# Side-Chain Substitutions in a Minibinder Against an AD Domain-Containing Protein

The target is an AD domain-containing protein, possibly a single domain of it, with the sequence: MDDMEHIVDPHFKEDPLYMKSLIGKEIEVKTVNKKAYKGFVYVIDPIFKTVVLHCNRKSESEYDTVIIMHHAIETLCVLSDEVNQWYLQTTKETVNSNITRKDSVKKWLQHMQINVAESGDILKVDDHLIILPPYELENCVSNNTIILERVRNILDQMPPDST

The starting minibinder has the sequence: GLSIEELLKEMRKAFAEGSEEKFEKVMEEVKNLSPEEQEQFREEFYKYFGVLEIEISNGEVKIVVGNKEYTAEEFLQ

Modelled complex:
Amino acid sequence: MDDMEHIVDPHFKEDPLYMKSLIGKEIEVKTVNKKAYKGFVYVIDPIFKTVVLHCNRKSESEYDTVIIMHHAIETLCVLSDEVNQWYLQTTKETVNSNITRKDSVKKWLQHMQINVAESGDILKVDDHLIILPPYELENCVSNNTIILERVRNILDQMPPDST
Amino acid sequence: GLSIEELLKEMRKAFAEGSEEKFEKVMEEVKNLSPEEQEQFREEFYKYFGVLEIEISNGEVKIVVGNKEYTAEEFLQ
């Protein structure tokens, strides 16, 4: 019973998007030494799958923190799919950061006299290259190596925003 | 970057301090390792420390190794 119930979902082990989706949700973790922790997910490290919980949270600043190593997890159960209010700002900040970064990258490329168009969340450069969220150097995709290197060099010259 | 041995030492410090931020920083450095080195780091970490969980309450750190609990000072001895 203790080995098989609520075994970590294979998607959890190999799916960093799923791990990010748990941020702010209430879960219960039972450990191999028979302790149980119920709390809100602060972060799950996608490489080592270390779980950081905020337990017994009474306010924005009053809570206990439990860091649970992956090998200590016997079971993990999601208690609610709702993101708790104290974590909603973190989620919105990530989305807003991507929106701000998209606009900044677009303006920078236009300043460098490069044709840039938006298609939803995608920036298209001269019909040869696309830039995907979060719009970093590694998010540039093109079959043309010369254009790829040119755009990456231009992005690397971009002045930092306030962050 | 840091060697695996150096990363393990930094991880031990992060556990003893109960620092979420330092833990995340060490994990970010581990991302720069090859997949094989990441697996070696994980195996050495488990073999060397045996830590299951870290509880942080009212500024106090409790580190659980197997069925035993240690203060930060005891863990660093």
């Amino acid at each position: 019973m203790d080995d098989m119930e609520h075994i970590v979902d294979p998607h959890f082990k190999e799916d960093p998007l799923y791990m990010k989706s748990l941020i702010g949700k209430e879960i219960e973790v039972k450990t191999v030494n028979k302790k149980a922790y119920k709390g809100f997910v602060y972060v799950i490290d996608p490489i080592f799958k270390t779980v950081v919980l905020h337990c017994n949270r009474k306010s924005e600043s009053e809570y206990d923190t439990v860091i649970i190593m992956h090998h200590a997890i016997e079971t993990l159960c999601v208690l609610s799919d709702e993101v708790n209010q104290w974590y909603l700002q973190t989620t919105k900040e990530t989305v807003n950061s991507n929106i701000t970064r998209k606009d900044s990258v677009k303006k920078w490329l236009q300043h460098m006299q490069i044709n840039v168009a938006e298609s939803g969340d995608i920036l298209k450069v001269d019909d040869h290259l696309i830039i995907l969220p979060p719009y970093e150097l590694e998010n540039c995709v093109s079959n043309n190596t010369i254009i790829l290197e040119r755009v990456r060099n231009i992005l690397d010259q971009m002045p930092p925003d306030s962050t | 970057g840091l060697s695996i041995e150096e990363l393990l030492k930094e991880m031990r410090k992060a556990f003893a301090e109960g620092s979420e931020e330092k833990f995340e920083k060490v994990m970010e450095e581990v991302k720069n390792l090859s997949p094989e080195e990441q697996e070696q780091f994980r195996e050495e970490f488990y073999k060397y420390f045996g830590v299951l969980e870290i509880e942080i309450s009212n500024g106090e750190v409790k580190i659980v190794v197997g069925n035993k609990e240690y203060t930060a000072e005891e863990f660093l001895q």

All structures and binding effects described here are computed, and none is measured by experiment.

1. The first candidate carries E20N in the binder's second helix, where Glu20 rests against target Tyr42, Val52 and Thr65 and hydrogen-bonds to target His54 and Thr65. Should E20N be adopted, the target is predicted to be held more weakly. No reliable bound arrangement emerges, and one possible reason is that the shorter asparagine cannot reach the surface that glutamate covers in this design. The starting design remains the baseline, the best design so far.

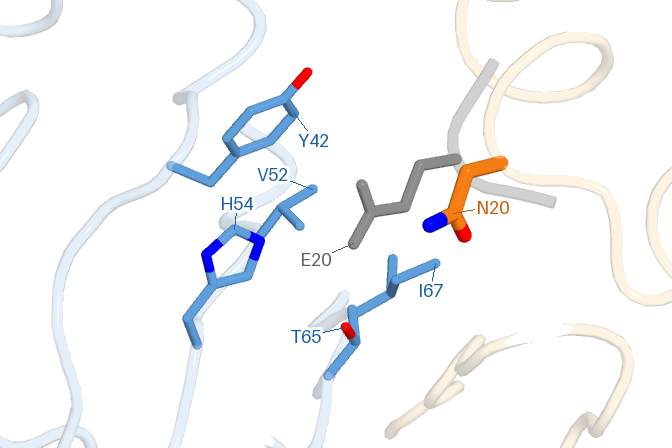
E20N overlaid on the earlier pose, with the old side chain in gray, the new one in orange, and target Tyr42, Val52, His54, Thr65 and Ile67 in blue. In every panel, a dashed line is a polar contact in that particular model; a bond that most other predictions lack is treated as absent in the text.

2. S57D alters the binder's first strand, where Ser57 touches and hydrogen-bonds to target Asp64. With S57D, the design is predicted to be a poorer binder than the baseline. The complex cannot be modelled with confidence, but a carboxylate placed beside that of target Asp64 would plausibly be repelled. Serine stays.

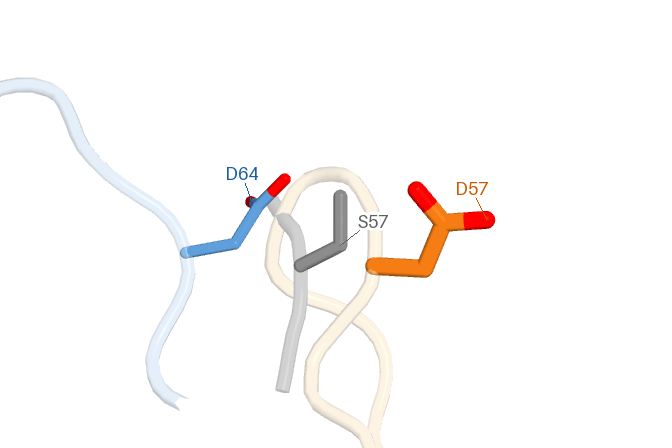
S57D beside target Asp64.

3. I54A shortens a side chain on the same strand, where binder Ile54 pairs with target Ile67 through backbone hydrogen bonding. I54A makes predicted binding weaker. The binder's placement becomes uncertain. Alanine can form the same backbone bonds, so the cost may lie in losing nonpolar bulk or the preference of a β-branched residue for an extended strand. The substitution is dropped.

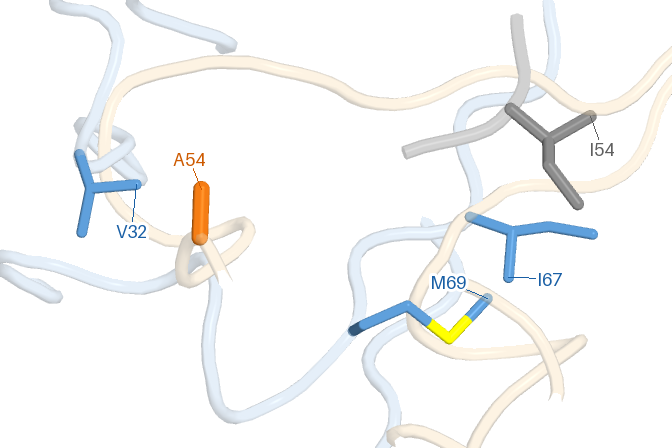
I54A overlaid on the earlier pose, with target Val32, Ile67 and Met69.

4. S57N returns to binder Ser57 and its hydrogen bond with target Asp64. The predicted affinity of S57N is improved over the baseline. Asn57 lies against target Asp64 without that bond, while binder Glu20 loses its hydrogen bond to target His54 and its packing against target Thr65. A neutral amide avoids the like charge that aspartate brings, but the contacts do not explain its advantage over serine. S57N is carried forward.

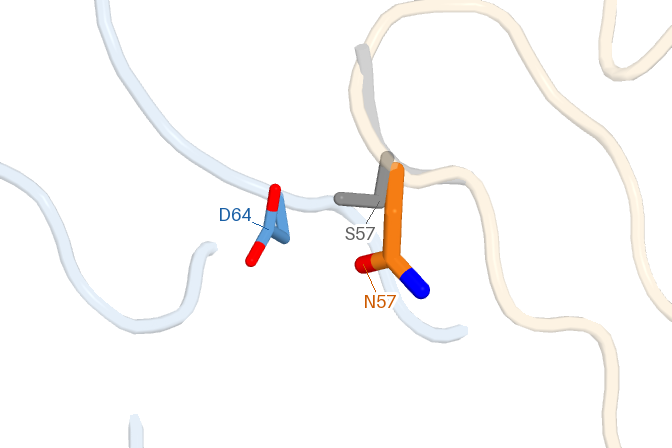
S57N beside target Asp64.

5. This candidate combines F45Y and Y46D in the binder's third helix with E69Q in its third strand. Phe45 contacts target Phe48 and Met69; Tyr46 contacts target Phe48 and His71 and hydrogen-bonds to the former's backbone; Glu69 forms a salt bridge with target Lys35. The variant behaves, as modelled, as a binder about equivalent to the baseline. Tyr45 keeps its packing and adds a hydrogen bond to target Thr50, Asp46 retains only target His71, and Gln69 merely grazes target Lys35. Gains and losses may cancel, though the separate effects are unknown. None of the three is kept.

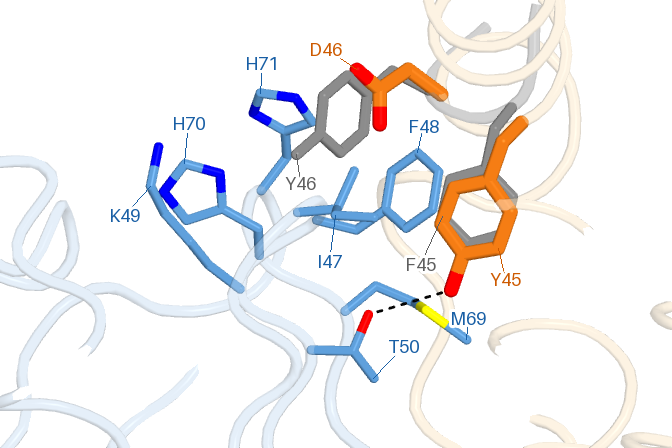
F45Y and Y46D with target residues including Phe48, Thr50, Met69 and His71.

6. G50E adds a side chain in the loop preceding the binder's first strand, where Gly50 hydrogen-bonds to target His71, backbone to backbone. G50E is expected to lower affinity for the target sharply. No dependable complex is obtained. Glycine permits backbone angles and close approaches that other residues resist, and this loop may need either. The baseline keeps Gly50.

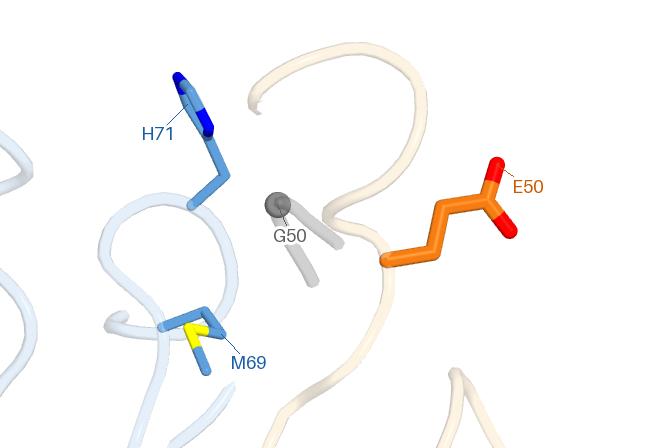
G50E overlaid on the earlier pose, with target Met69 and His71.

7. E53K reverses a charge in the binder's first strand, where Glu53 touches and hydrogen-bonds to target Thr31, Asn33 and Tyr37. Should E53K be adopted, the target is expected to be held more weakly. The binder settles in a different pose, with the backbone of its Lys53 hydrogen-bonded to target Tyr42. A long, positive side chain may fit the original site badly, perhaps because target Lys35 is nearby. The candidate is set aside.

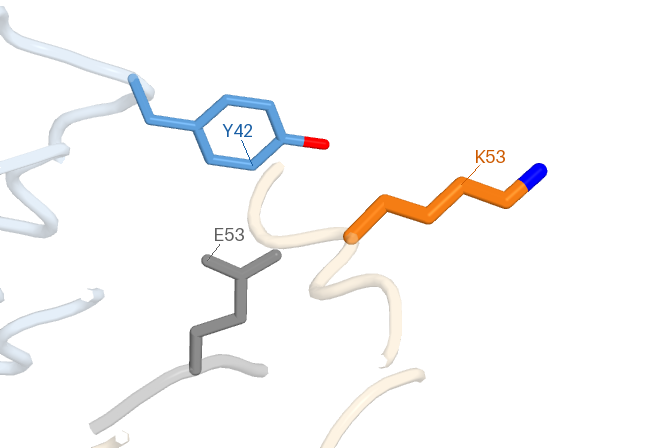
E53K with target Tyr42, the old binder overlaid on the new pose.

8. F23Y adds a hydroxyl to Phe23, which sits in the binder's second helix and only brushes target Thr50. With F23Y, the design is predicted to be a better binder than the baseline. Tyr23 hydrogen-bonds to target Asp45. The hydroxyl is a good donor for a carboxylate and probably gives a loosely engaged ring a defined anchor. F23Y joins the baseline.

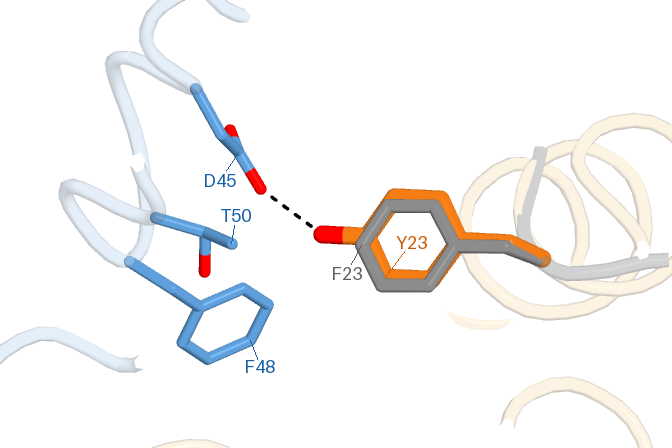
F23Y with target Asp45, Phe48 and Thr50, the old binder overlaid on the new pose.

9. E20Q removes the charge of binder Glu20, which by now makes only glancing contact with target Tyr42. E20Q makes computed binding essentially no different. Gln20 has no persistent contact with the target, suggesting that neither polar side chain contributes much in this background. Glutamate is retained.

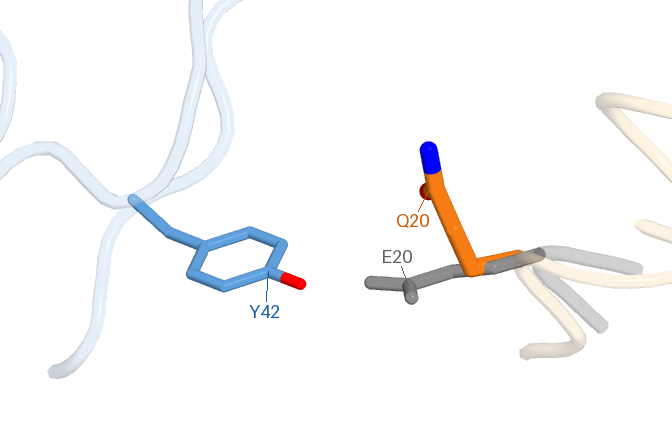
E20Q near target Tyr42.

10. E53I places a nonpolar residue at binder Glu53, which currently hydrogen-bonds to target Thr31, Asn33 and Tyr37 and lies against these and target Lys35. The predicted affinity of E53I is improved over the baseline. Ile53 nestles among target Thr31, Tyr37, Ile68 and Ala72, while the backbone of binder Val51 loses a hydrogen bond to target Asn33. Nonpolar packing by a strand-favoring residue apparently outweighs the lost polar bonds, possibly because glutamate must shed water to make its contacts. E53I is carried forward.

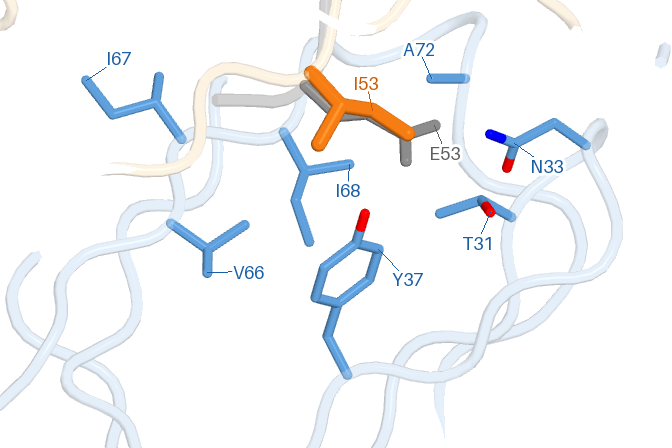
E53I with target residues including Thr31, Tyr37, Ile68 and Ala72.

11. L52R changes the binder loop residue just before that strand, where Leu52 shares backbone hydrogen bonding with target Met69. Variant L52R behaves in the prediction as a severely compromised binder. It finds no well-defined position on the target. Since arginine offers the same backbone groups, its long, charged side chain may be hard to accommodate near the nonpolar target Met69 or within the binder's own fold. Leucine stays.

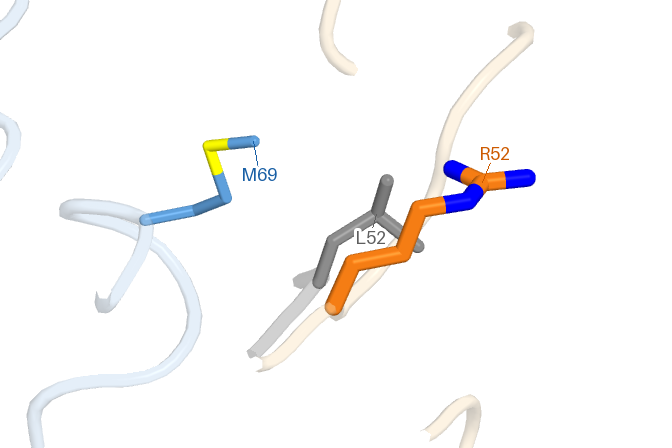
L52R beside target Met69.

12. V30E introduces a charge in the binder's second helix, where Val30 has no lasting target contact in the baseline. V30E is expected to raise affinity for the target. Glu30 only skims target Ile47, against which binder Arg42 now also packs. The benefit may be indirect, through the positioning of that arginine, as the glutamate's own contact explains little. V30E enters the baseline.

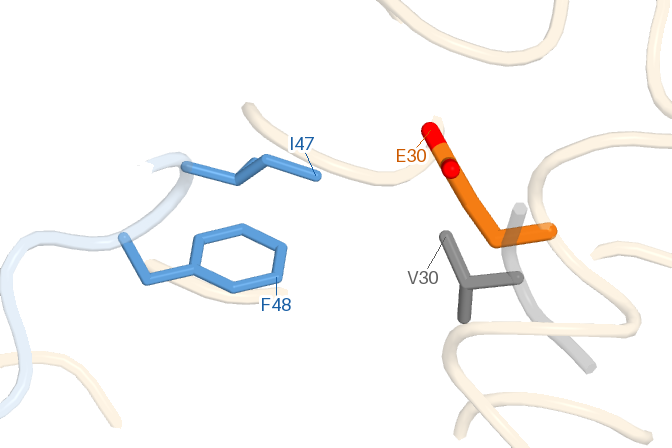
V30E near target Ile47 and Phe48.

13. I56F enlarges Ile56 in the binder's first strand, a residue that both rests on target Thr65 and pairs with its backbone. Should I56F be adopted, the target is predicted to be held more weakly. Phe56 preserves both interactions, and binder Glu55 gains contact with target Val66, so the contacts do not account for the decline. A β-branched residue may simply suit the strand better. Isoleucine is kept.

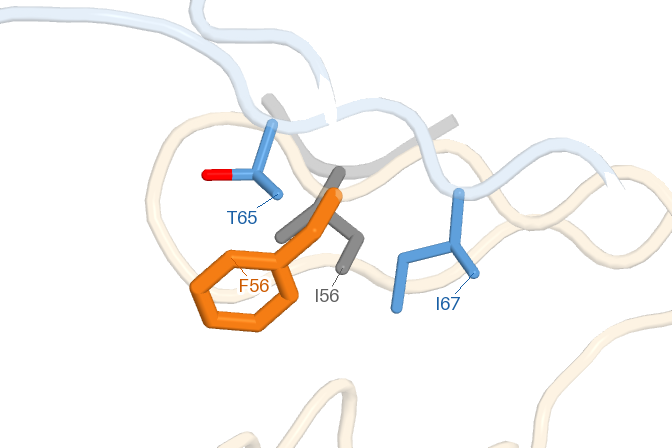
I56F with target Thr65 and Ile67.

14. Y23F removes the hydroxyl through which binder Tyr23 bonds to target Asp45. With Y23F, the design is predicted to be a far poorer binder than the baseline. Phe23 leans on target Thr50 and Val52, but the hydrogen bond is gone, as is the contact of binder Arg42 with target Ile47. Together with candidate 8, this suggests that the hydroxyl supplies something ring packing cannot replace. Tyr23 remains.

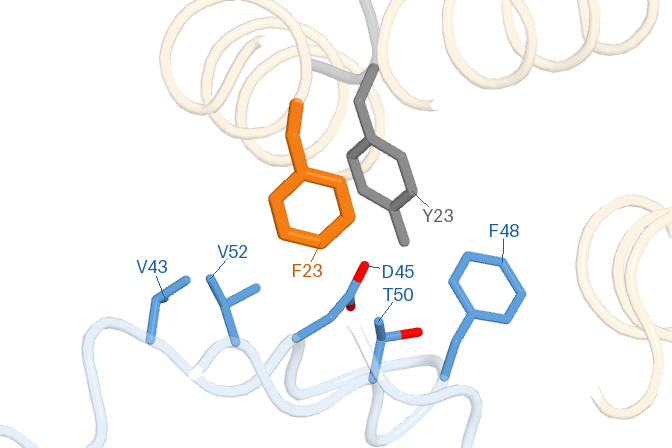
Y23F with target Val43, Asp45, Phe48, Thr50 and Val52.

15. N57S restores the original serine where binder Asn57 lies against target Asp64. N57S makes no appreciable difference to predicted binding. Ser57 touches target Asp64 and regains the hydrogen bond to it. The advantage of asparagine in candidate 4 therefore seems to depend on the rest of the design. The baseline keeps Asn57.

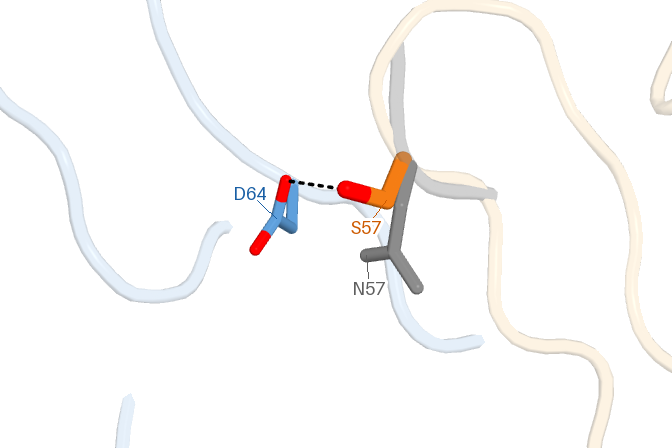
N57S beside target Asp64.

16. F45L replaces the ring of Phe45, which reaches from the binder's third helix to target Phe48 and Met69. The predicted affinity of F45L is greatly diminished versus the baseline. Leu45 contacts target Phe48 but no longer target Met69. An aromatic ring seems necessary to span the two, consistent with tyrosine keeping both contacts in candidate 5. F45L is discarded.

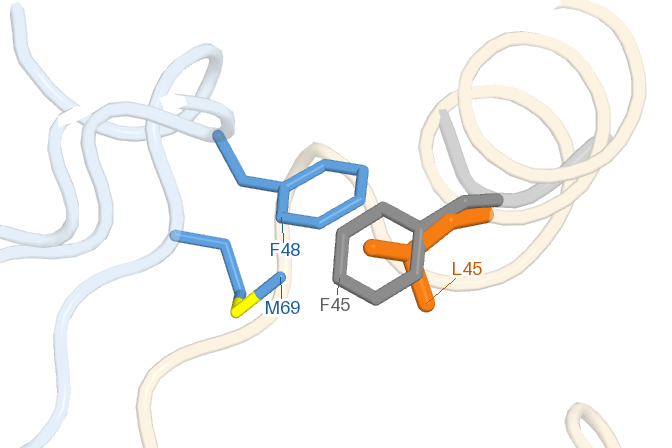
F45L with target Phe48 and Met69.

17. This candidate combines F15A in the binder's first helix, E20W in its second, and V51T in the loop before its first strand. Phe15 contacts target Met69, Glu20 touches and hydrogen-bonds to target Tyr42, and Val51 contacts target His71. Together, the substitutions are expected to raise affinity for the target. Trp20 covers target Val43, Thr50, Val52 and Ile67, Ala15 makes no stable target contact, and Thr51 stays against target His71. Binder Tyr23 adds packing with target Asp45 and a hydrogen bond to target Thr50, binder Ile56 gains target Ile67, and binder Arg42 leaves target Ile47. Burial of the indole on a largely nonpolar patch is a plausible contributor, but no substitution can be credited alone. All three are carried forward.

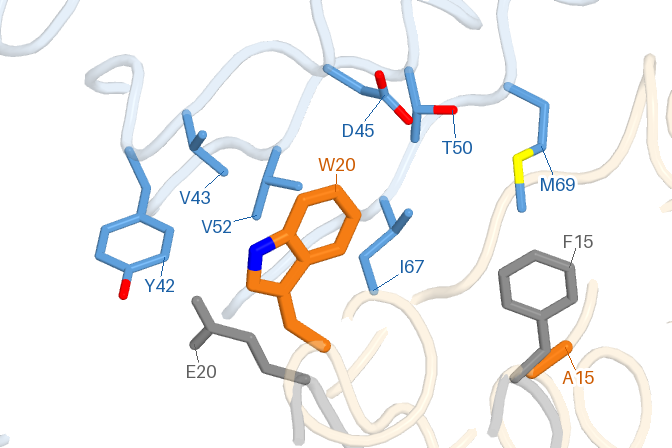
E20W and F15A with target residues including Val43, Thr50, Val52, Ile67 and Met69.

Candidate 17 is the best design overall and is predicted to bind far better than the start. It carries F15A, E20W, F23Y, V30E, V51T, E53I and S57N, giving the sequence: GLSIEELLKEMRKAAAEGSWEKYEKVMEEEKNLSPEEQEQFREEFYKYFGTLIIEINNGEVKIVVGNKEYTAEEFLQ

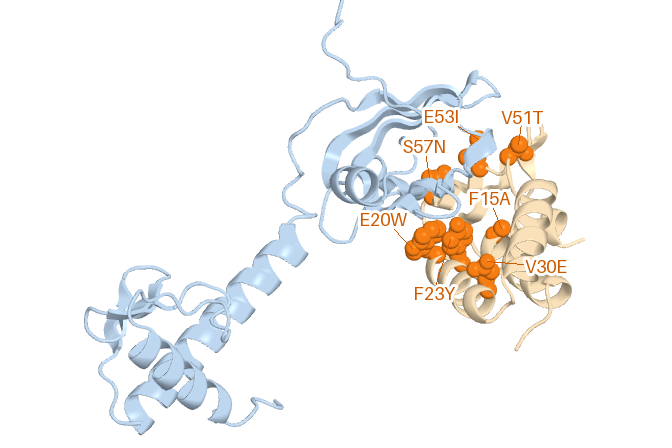
The final complex, with the target in pale blue, the binder in pale orange, and side chains that differ from the start as orange spheres.

For this target, the predictions favor a binder whose loop and strand pair with the target backbone, as binder Gly50, Leu52, Ile54 and Ile56 do along the target stretch from Ala72 to Thr65. Side chains matter even here: glycine is preferred at binder position 50, leucine at 52, and isoleucine at 53, 54 and 56, with neutral asparagine or serine at 57 facing target Asp64. Alongside, binder Glu55 and Glu69 form salt bridges with target Lys35, although neither is tested alone.

On the binder's helices, the predictions favor aromatic residues. Tyr23 offers a hydroxyl to target Asp45 and Thr50, and Phe45 spans target Phe48 and Met69, with binder Met27, Phe41, Arg42 and Tyr46 also surrounding target Phe48. Binder Trp20 covers the patch around target Val52 and Ile67, though its support comes only from a combined change. Glutamate is favored at binder position 30 for less clear reasons.

The predictions weigh most heavily against glutamate at binder position 50, arginine at 52, and losing the hydroxyl at 23 or the ring at 45. They also disfavor asparagine at 20, lysine at 53, alanine at 54, phenylalanine at 56 and aspartate at 57.